Interviewer: The target is magnesium-dependent phosphatase 1 from Acanthoscelides obtectus, or possibly one domain of it: METRLKLIAFDLDYTLWPFRLDTDVVAPFQKRSNGNIVDSKGTKLNCYHEVPGILKSLDEDGFILAIVSRIAKTKAARQLLEIIGWDSFFSFKEIYPGHKSLHFQRIKDQSKIDYHEMLFFDDEHLLTIL

The starting binder is a nanobody: EVQLQESGGGLVQAGGSLRLSCAASGRTRKILWYGWFRQAPGKEREFVAEISRFSDKTYYADSVKGRFTISRDNAKNTVYLQMNSLKPEDTAVYYCAALLSADSDEYYWGQGTQVTVSS

Here is the predicted structure of the unmutated complex.
């Protein structure tokens, strides 16, 4: 069997966006007519400018993309992904507290992609799931 | 974003065999599961079989276990349904299906191919 990556998973906080969703911003979010995304207090959300291009490139290369995140405000995180326009990139959005091993177990069970075929990015660096 | 086209349907006598094919195009590398469903006249569409795009894991409806085999060829973006020991109750329109997201119940569907089993 060929050993190659099939799925790339991303954390959210300090990986796809430069803040902690549970603590630094207040849902719900909205996109204003000028393109700015704000929280319910009017705080402008700044995202990493490289991320849209990275997600698009990986999607076009045929990787299954997933979110693996311990954020407790799951509905808010999903809303923000939708408003930014990233929701459709991800085949899995595992967003809830707990050990990330559960998140990856659910992805494996639902896709039958083995752990050694997964790669995980977070703010602490590249991690290959074996 | 995925298009599915079935072929291989037709008329066959009870006890006979048919092999259905389904060619996928578009964003085929994002497919998680291929499936076959069928719909007999006046009945709801029912699950027949499914296969993972990433492993050999398969599932079958009880009514077809041991008679039908789903398989795939990822290089050709094609899924197959080998139907053996056909019965008149297998008469239906057979639909190819693809699932791209675990968060959605939305399948992409083919146009369907008629299978008619005469006694």
């Amino acid at each position: 069997m060929e050993t190659r990556l099939k799925l790339i998973a991303f954390d959210l906080d300090y990986t796809l966006w430069p803040f902690r969703l549970d603590t630094d911003v207040v849902a719900p979010f909205q996109k204003r007519s000028n393109g700015n995304i704000v929280d319910s207090k009017g705080t402008k959300l700044n995202c990493y400018h490289e991320v849209p291009g990275i997600l698009k490139s990986l999607d076009e290369d045929g990787f299954i993309l997933a979110i693996v995140s311990r954020i407790a405000k799951t509905k808010a995180a999903r809303q923000l992904l939708e408003i930014i326009g990233w929701d459709s990139f991800f085949s899995f959005k595992e967003i809830y507290p707990g050990h990330k091993s559960l998140h990856f177990q659910r992805i494996k069970d639902q896709s039958k992609i083995d752990y050694h075929e997964m790669l995980f990015f977070d703010d602490e660096h590249l991690l290959t799931i074996l | 974003e995925v298009q599915l086209q079935e072929s291989g349907g037709g008329l066959v006598q009870a006890g006979g065999s048919l092999r259905l094919s389904c060619a996928a195009s578009g964003r085929t590398r994002k497919i998680l599961w291929y499936g076959w469903f069928r719909q007999a006249p006046g009945k709801e569409r029912e699950f027949v079989a499914e296969i993972s795009r990433f492993s050999d894991k398969t599932y079958y409806a009880d009514s077809v276990k041991g008679r039908f085999t789903i398989s795939r060829d990822n290089a050709k973006n094609t899924v197959y349904l080998q139907m053996n020991s056909l019965k008149p109750e297998d008469t239906a329109v057979y639909y190819c299906a693809a699932l791209l997201s675990a968060d959605s119940d939305e399948y992409y569907w083919g146009q369907g191919t008629q299978v008619t089993v005469s006694s």

Where do they meet?

Designer: The binder's CDR1 reaches target residues D59 to I64, CDR2 lies against K6, I64 and S111 to I113, and CDR3 meets R78 and S91 to K93. Numbering is sequential along each chain, not by an antibody scheme. Every structure and outcome here is computed, not measured.

Interviewer: The first round is D56G, in CDR2. What does that aspartate touch?

Designer: Nothing on the target consistently. Even so, predicted affinity decreases, and the variant cannot be placed reliably. The contacts don't explain this, though glycine might loosen the loop. The starting design stays.

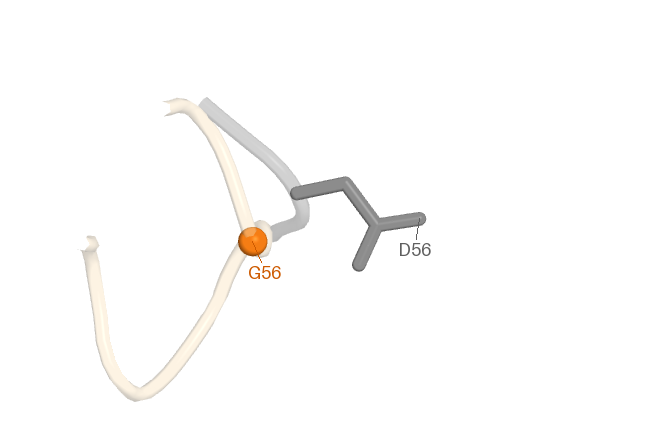
D56G laid onto the earlier pose, with the old side chain gray and the new residue orange; target residues, blue in close-ups, are too distant to appear. Dashes in these pictures mark polar contacts in a single prediction; a bond that most other predictions lack is treated as absent in the text.

Interviewer: What about L32V with D103Y?

Designer: The binder's L32 rests against target I64 and F92, and its D103 forms salt bridges with R78 and K93. The pair is predicted to be deleterious, and the binding geometry becomes uncertain. Valine has a shorter reach and tyrosine has no negative charge, so either could be responsible.

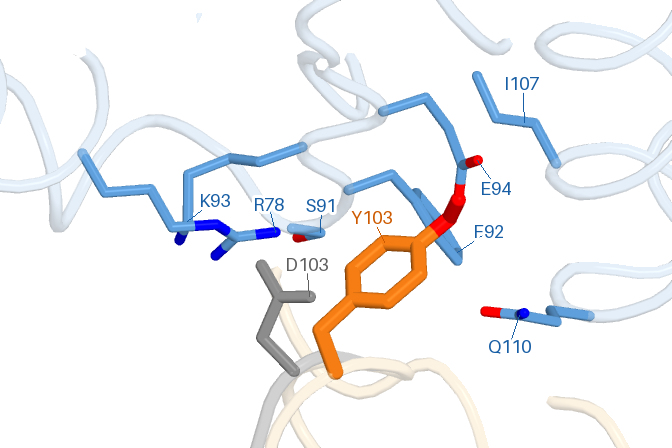
D103Y with target R78, S91 to E94, I107 and Q110.

Interviewer: And R29S together with S101N?

Designer: R29, in CDR1, leans on target G62, while S101, in CDR3, only grazes S91. The combination is predicted to be neutral and isn't kept. With no dependable model of this complex, I can't tell whether both mutations are harmless or their effects cancel.

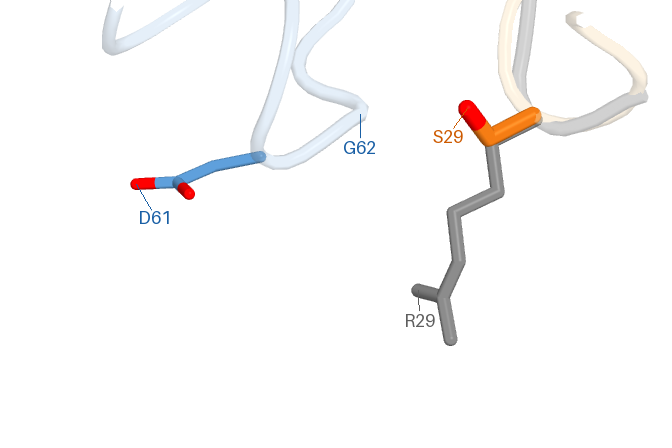
R29S beside target D61 and G62.

Interviewer: W33Y exchanges one aromatic residue for another in CDR1. How does it fare?

Designer: The tryptophan hydrogen-bonds to the backbone of target Q110 and lies against K112. With tyrosine, predicted affinity is lower and the pose is in doubt. A smaller ring with a differently placed donor probably cannot do both jobs.

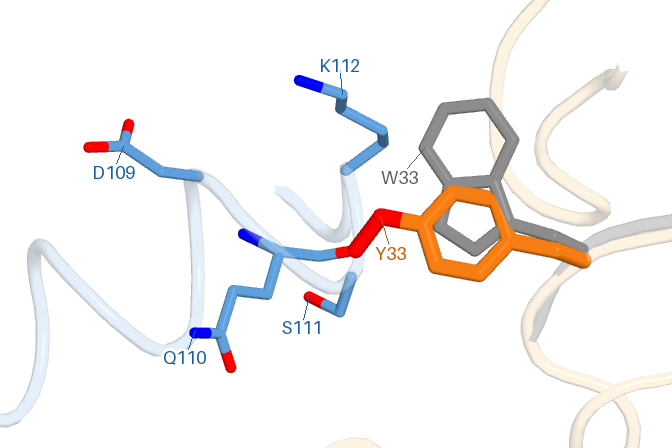
W33Y with target D109, Q110, S111 and K112.

Interviewer: Next, S101N is paired with D105G, both in CDR3.

Designer: S101 has just that glancing contact with target S91, and D105 has no stable partner. Predicted affinity increases greatly, making this the best design so far. N101 only brushes F90 and S91, and G105 makes no lasting contact. However, the binder's D103 gains a backbone-to-backbone hydrogen bond with S91 and now nestles against K93. The loop may be settling into a better shape, though neither mutation can be credited alone.

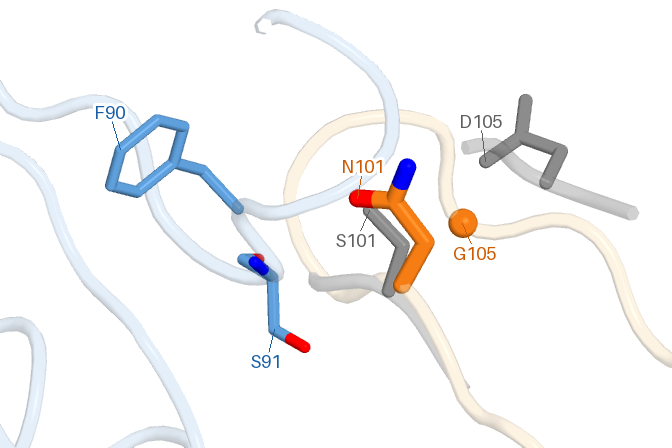
S101N and D105G with target F90 and S91.

Interviewer: Building on that, what do S52A and A102S do?

Designer: In CDR2, S52 hydrogen-bonds to the backbone of target S111 and touches K112. In CDR3, A102 shares a backbone hydrogen bond with S91 and sits against F92. Together the mutations are predicted to diminish binding, so they are dropped. A52 still touches K112 but loses its hydrogen bond, while S102 keeps alanine's contacts and adds a bond to Q110. The cost could come from the lost bond or from putting a hydroxyl beside hydrophobic F92.

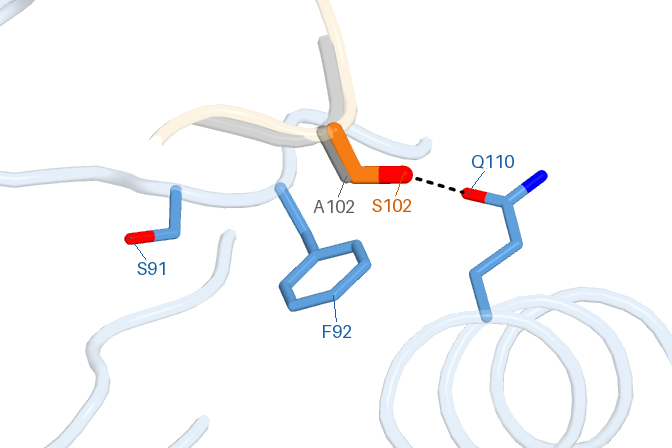
A102S with target S91, F92 and Q110.

Interviewer: Suppose that position takes a larger hydrophobic residue, A102I?

Designer: Again we start from alanine's contacts with target S91 and F92. Predicted affinity decreases. Isoleucine preserves both and reaches Q110, but the neighboring D103 loses its backbone bond to S91. I infer that the branched side chain nudges the loop out of position, outweighing the extra contact.

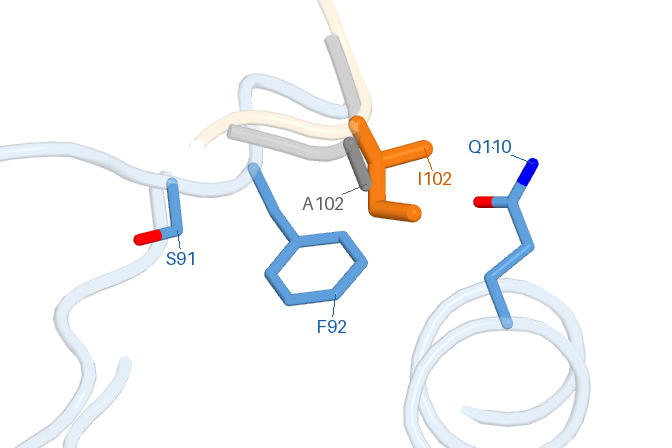
A102I among target S91, F92 and Q110.

Interviewer: Over in CDR2, what happens with F54R and K57N?

Designer: F54 fits against target K6, I64 and I113, and K57 lies alongside K112. Predicted affinity is much lower, and no convincing arrangement of the complex emerges. Arginine would bring positive charge to a largely hydrophobic patch bordered by lysine, which makes it a plausible cause, but this round doesn't separate the two.

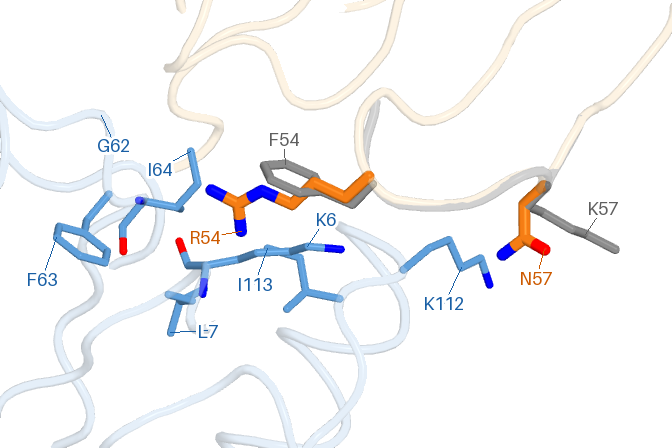
F54R and K57N laid onto the earlier pose, with target K6, L7, G62 to I64, K112 and I113.

Interviewer: What about reversing a charge with K57D?

Designer: The binder's lysine sits next to target K112, so two positive groups are close together. The reversal is predicted to boost binding, and it joins S101N and D105G in the best design so far. D57 keeps the contact and forms a salt bridge with K112. The gain could reflect that attraction, relief from repulsion, or both.

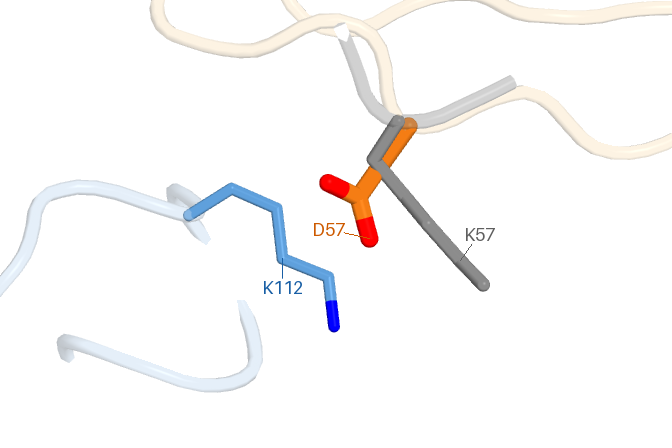
K57D next to target K112.

Interviewer: Then D57N swaps the acid for its amide.

Designer: The aspartate both touches target K112 and pairs with its charge. Replacing it is predicted to be neutral, and D57 stays. Asparagine maintains the contact without the salt bridge. That suggests the earlier gain came mostly from removing the binder's lysine, and it points toward F54R as the larger problem in the F54R and K57N pair.

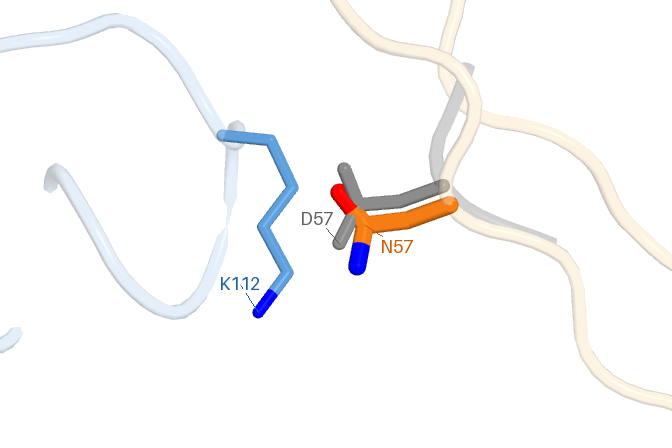
D57N next to target K112.

Interviewer: How does S52A do alongside F54Y?

Designer: S52 has its bond to the target's S111 backbone and its contact with K112, and F54 covers K6, I64 and I113. This pair is predicted to be beneficial, and both mutations enter the best design so far. Y54 keeps the same partners, A52 retains only K112, and the binder's L32 gains contact with S111. A slightly closer fit may explain it, though I can't divide the credit. The serine's hydrogen bond appears dispensable here, which casts more suspicion on A102S in the earlier pairing.

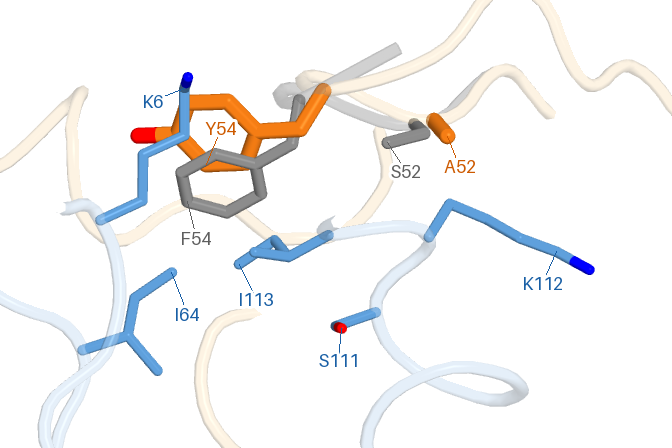
F54Y and S52A with target K6, I64, S111, K112 and I113.

Interviewer: What does R29S do by itself in this design?

Designer: By now R29 hydrogen-bonds to the backbone of target D61 as well as touching G62. With serine, predicted affinity is lower. S29 stays against G62 and bonds to that residue's backbone, but the link to D61 is gone. Arginine's reach and charge probably suit this acidic stretch better. The earlier neutral result involved a second mutation and a design without the D61 bond.

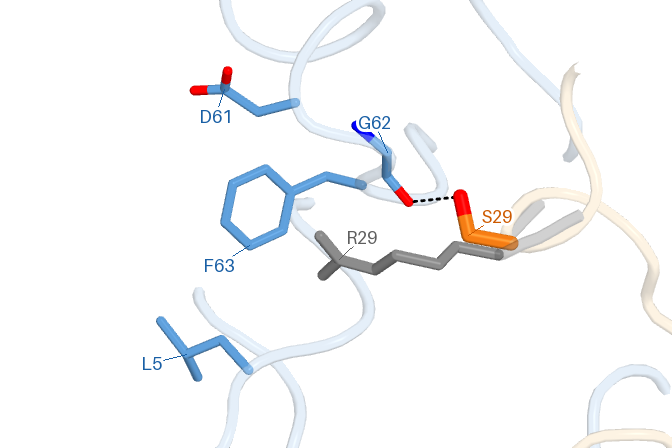
R29S with target L5, D61, G62 and F63.

Interviewer: Now take D57S with A102S.

Designer: D57 holds the salt bridge to target K112, and A102 meets S91 and F92. Predicted affinity decreases sharply. S57 touches K112 without the bridge, S102 again adds a bond to Q110, and the binder's L32 loses contact with S111. Since D57N gave up the bridge at no apparent cost, I suspect A102S, although serine at 57 may contribute too.

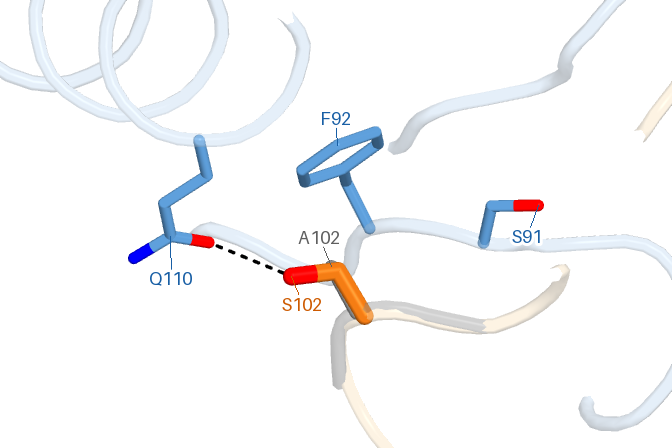
A102S beside target S91, F92 and Q110.

Interviewer: And D103N, another change from acid to amide?

Designer: D103 forms salt bridges with target R78 and K93, lies against K93, and shares a backbone bond with S91. The mutation is predicted to be strongly deleterious. Asparagine hydrogen-bonds to the backbones of S91 and K93 and touches F92 and K93, but both salt bridges vanish. With nearly the same shape in place, the missing charge is the likely cause. The same substitution can matter very differently at positions 57 and 103.

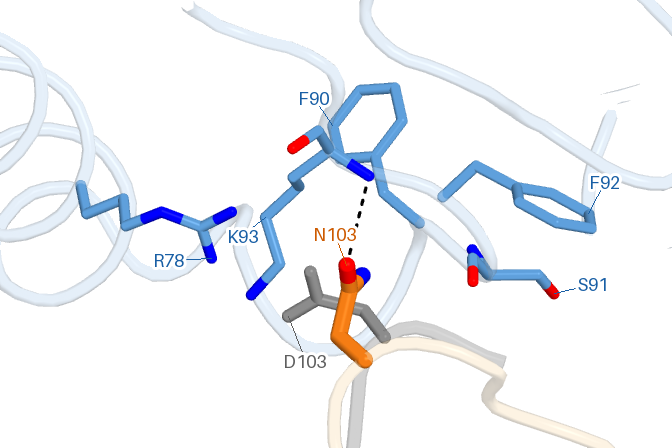
D103N with target R78 and F90 to K93.

Interviewer: What comes of R29A with Y54E?

Designer: R29 engages target D61 and G62, while Y54 rests on K6, I64 and I113. These mutations are predicted to diminish binding greatly, and the nanobody's placement becomes unreliable. Alanine cannot make arginine's side-chain hydrogen bonds. Glutamate might seem suited to K6, but it would put a charge against two isoleucines. Both changes may hurt.

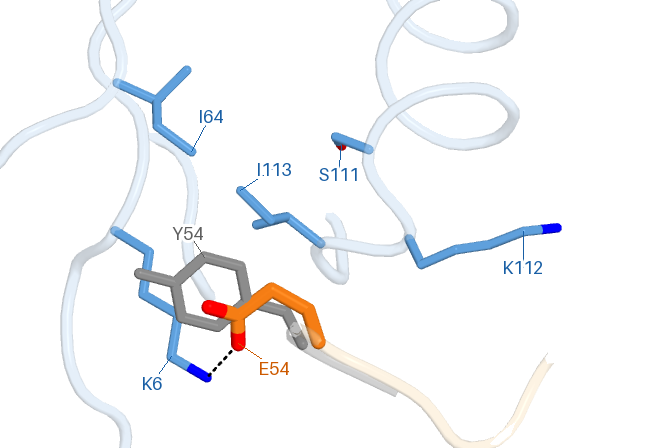
Y54E with target K6, I64, S111, K112 and I113.

Interviewer: How about K30Y with L100I?

Designer: In CDR1, K30 forms a salt bridge with target D59, touches G62 and hydrogen-bonds to the F63 backbone. In CDR3, L100 bonds to S91 through its own backbone. Predicted affinity is far lower, with no trustworthy pose to inspect. Tyrosine cannot replace the salt bridge, and isoleucine's branching near the backbone could disturb CDR3, so the cause remains shared or unassigned.

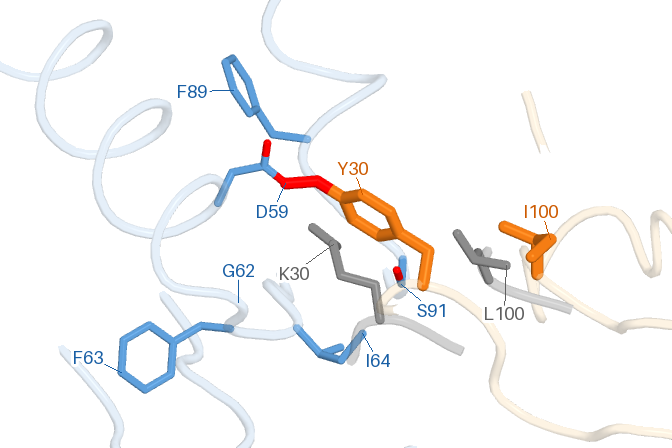
K30Y and L100I with target D59, G62 to I64, F89 and S91.

Interviewer: And R29L with K30Q?

Designer: These neighbors hold target D59 and the stretch from D61 to F63. Predicted affinity decreases steeply, and how the variant would sit is unclear. Removing two positive charges beside an acidic surface probably weakens the attraction, though their separate effects are unknown.

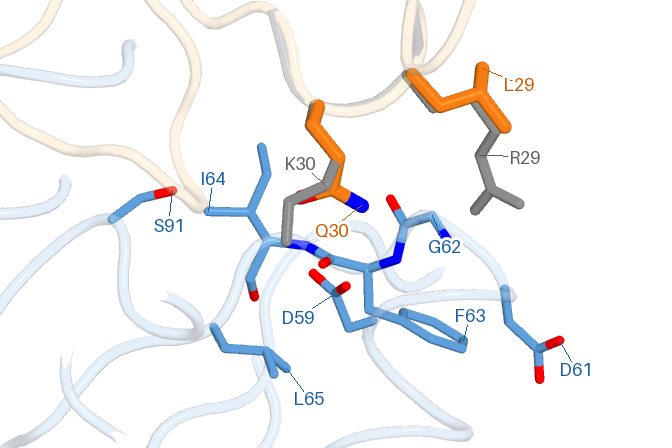
K30Q and R29L laid onto the earlier pose, with target D59, D61 to L65 and S91.

Interviewer: Which design comes out best overall?

Designer: The one carrying S52A, F54Y, K57D, S101N and D105G. Its predicted affinity is much higher than the starting design's, and its interface is modelled with confidence.

Its sequence is: EVQLQESGGGLVQAGGSLRLSCAASGRTRKILWYGWFRQAPGKEREFVAEIARYSDDTYYADSVKGRFTISRDNAKNTVYLQMNSLKPEDTAVYYCAALLNADSGEYYWGQGTQVTVSS

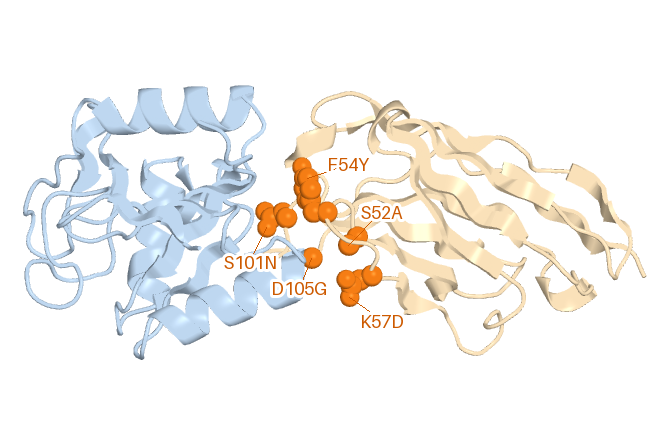
The final complex, with the target pale blue, the binder pale orange and side chains that differ from the start as orange spheres.

Interviewer: So what does this target want from a binder?

Designer: The predictions favor matched charges around a hydrophobic center. On the binder, R29 and K30 suit the target's D59 to F63 stretch, where R27 also pairs with D59, though it was never varied. The clearest charge preference is aspartate at 103, facing target R78 and K93. At 57, beside target K112, aspartate or asparagine does well, and lysine is best avoided.

The favored binder also keeps L32 against target I64 and F92, tryptophan at 33 by Q110 and K112, and an aromatic ring at 54 over I64 and I113, with Y54 and A52 working as a pair. Designs with a charge at 54 fare poorly, although always with a second mutation present.

In CDR3, the predictions favor preserving the backbone bonds from 100, 102 and 103 to target S91, with a small alanine at 102 and the N101 and G105 combination. They disfavor extra bulk at 102, even when it adds a contact, and glycine at 56, even though that position has no steady hold on the target.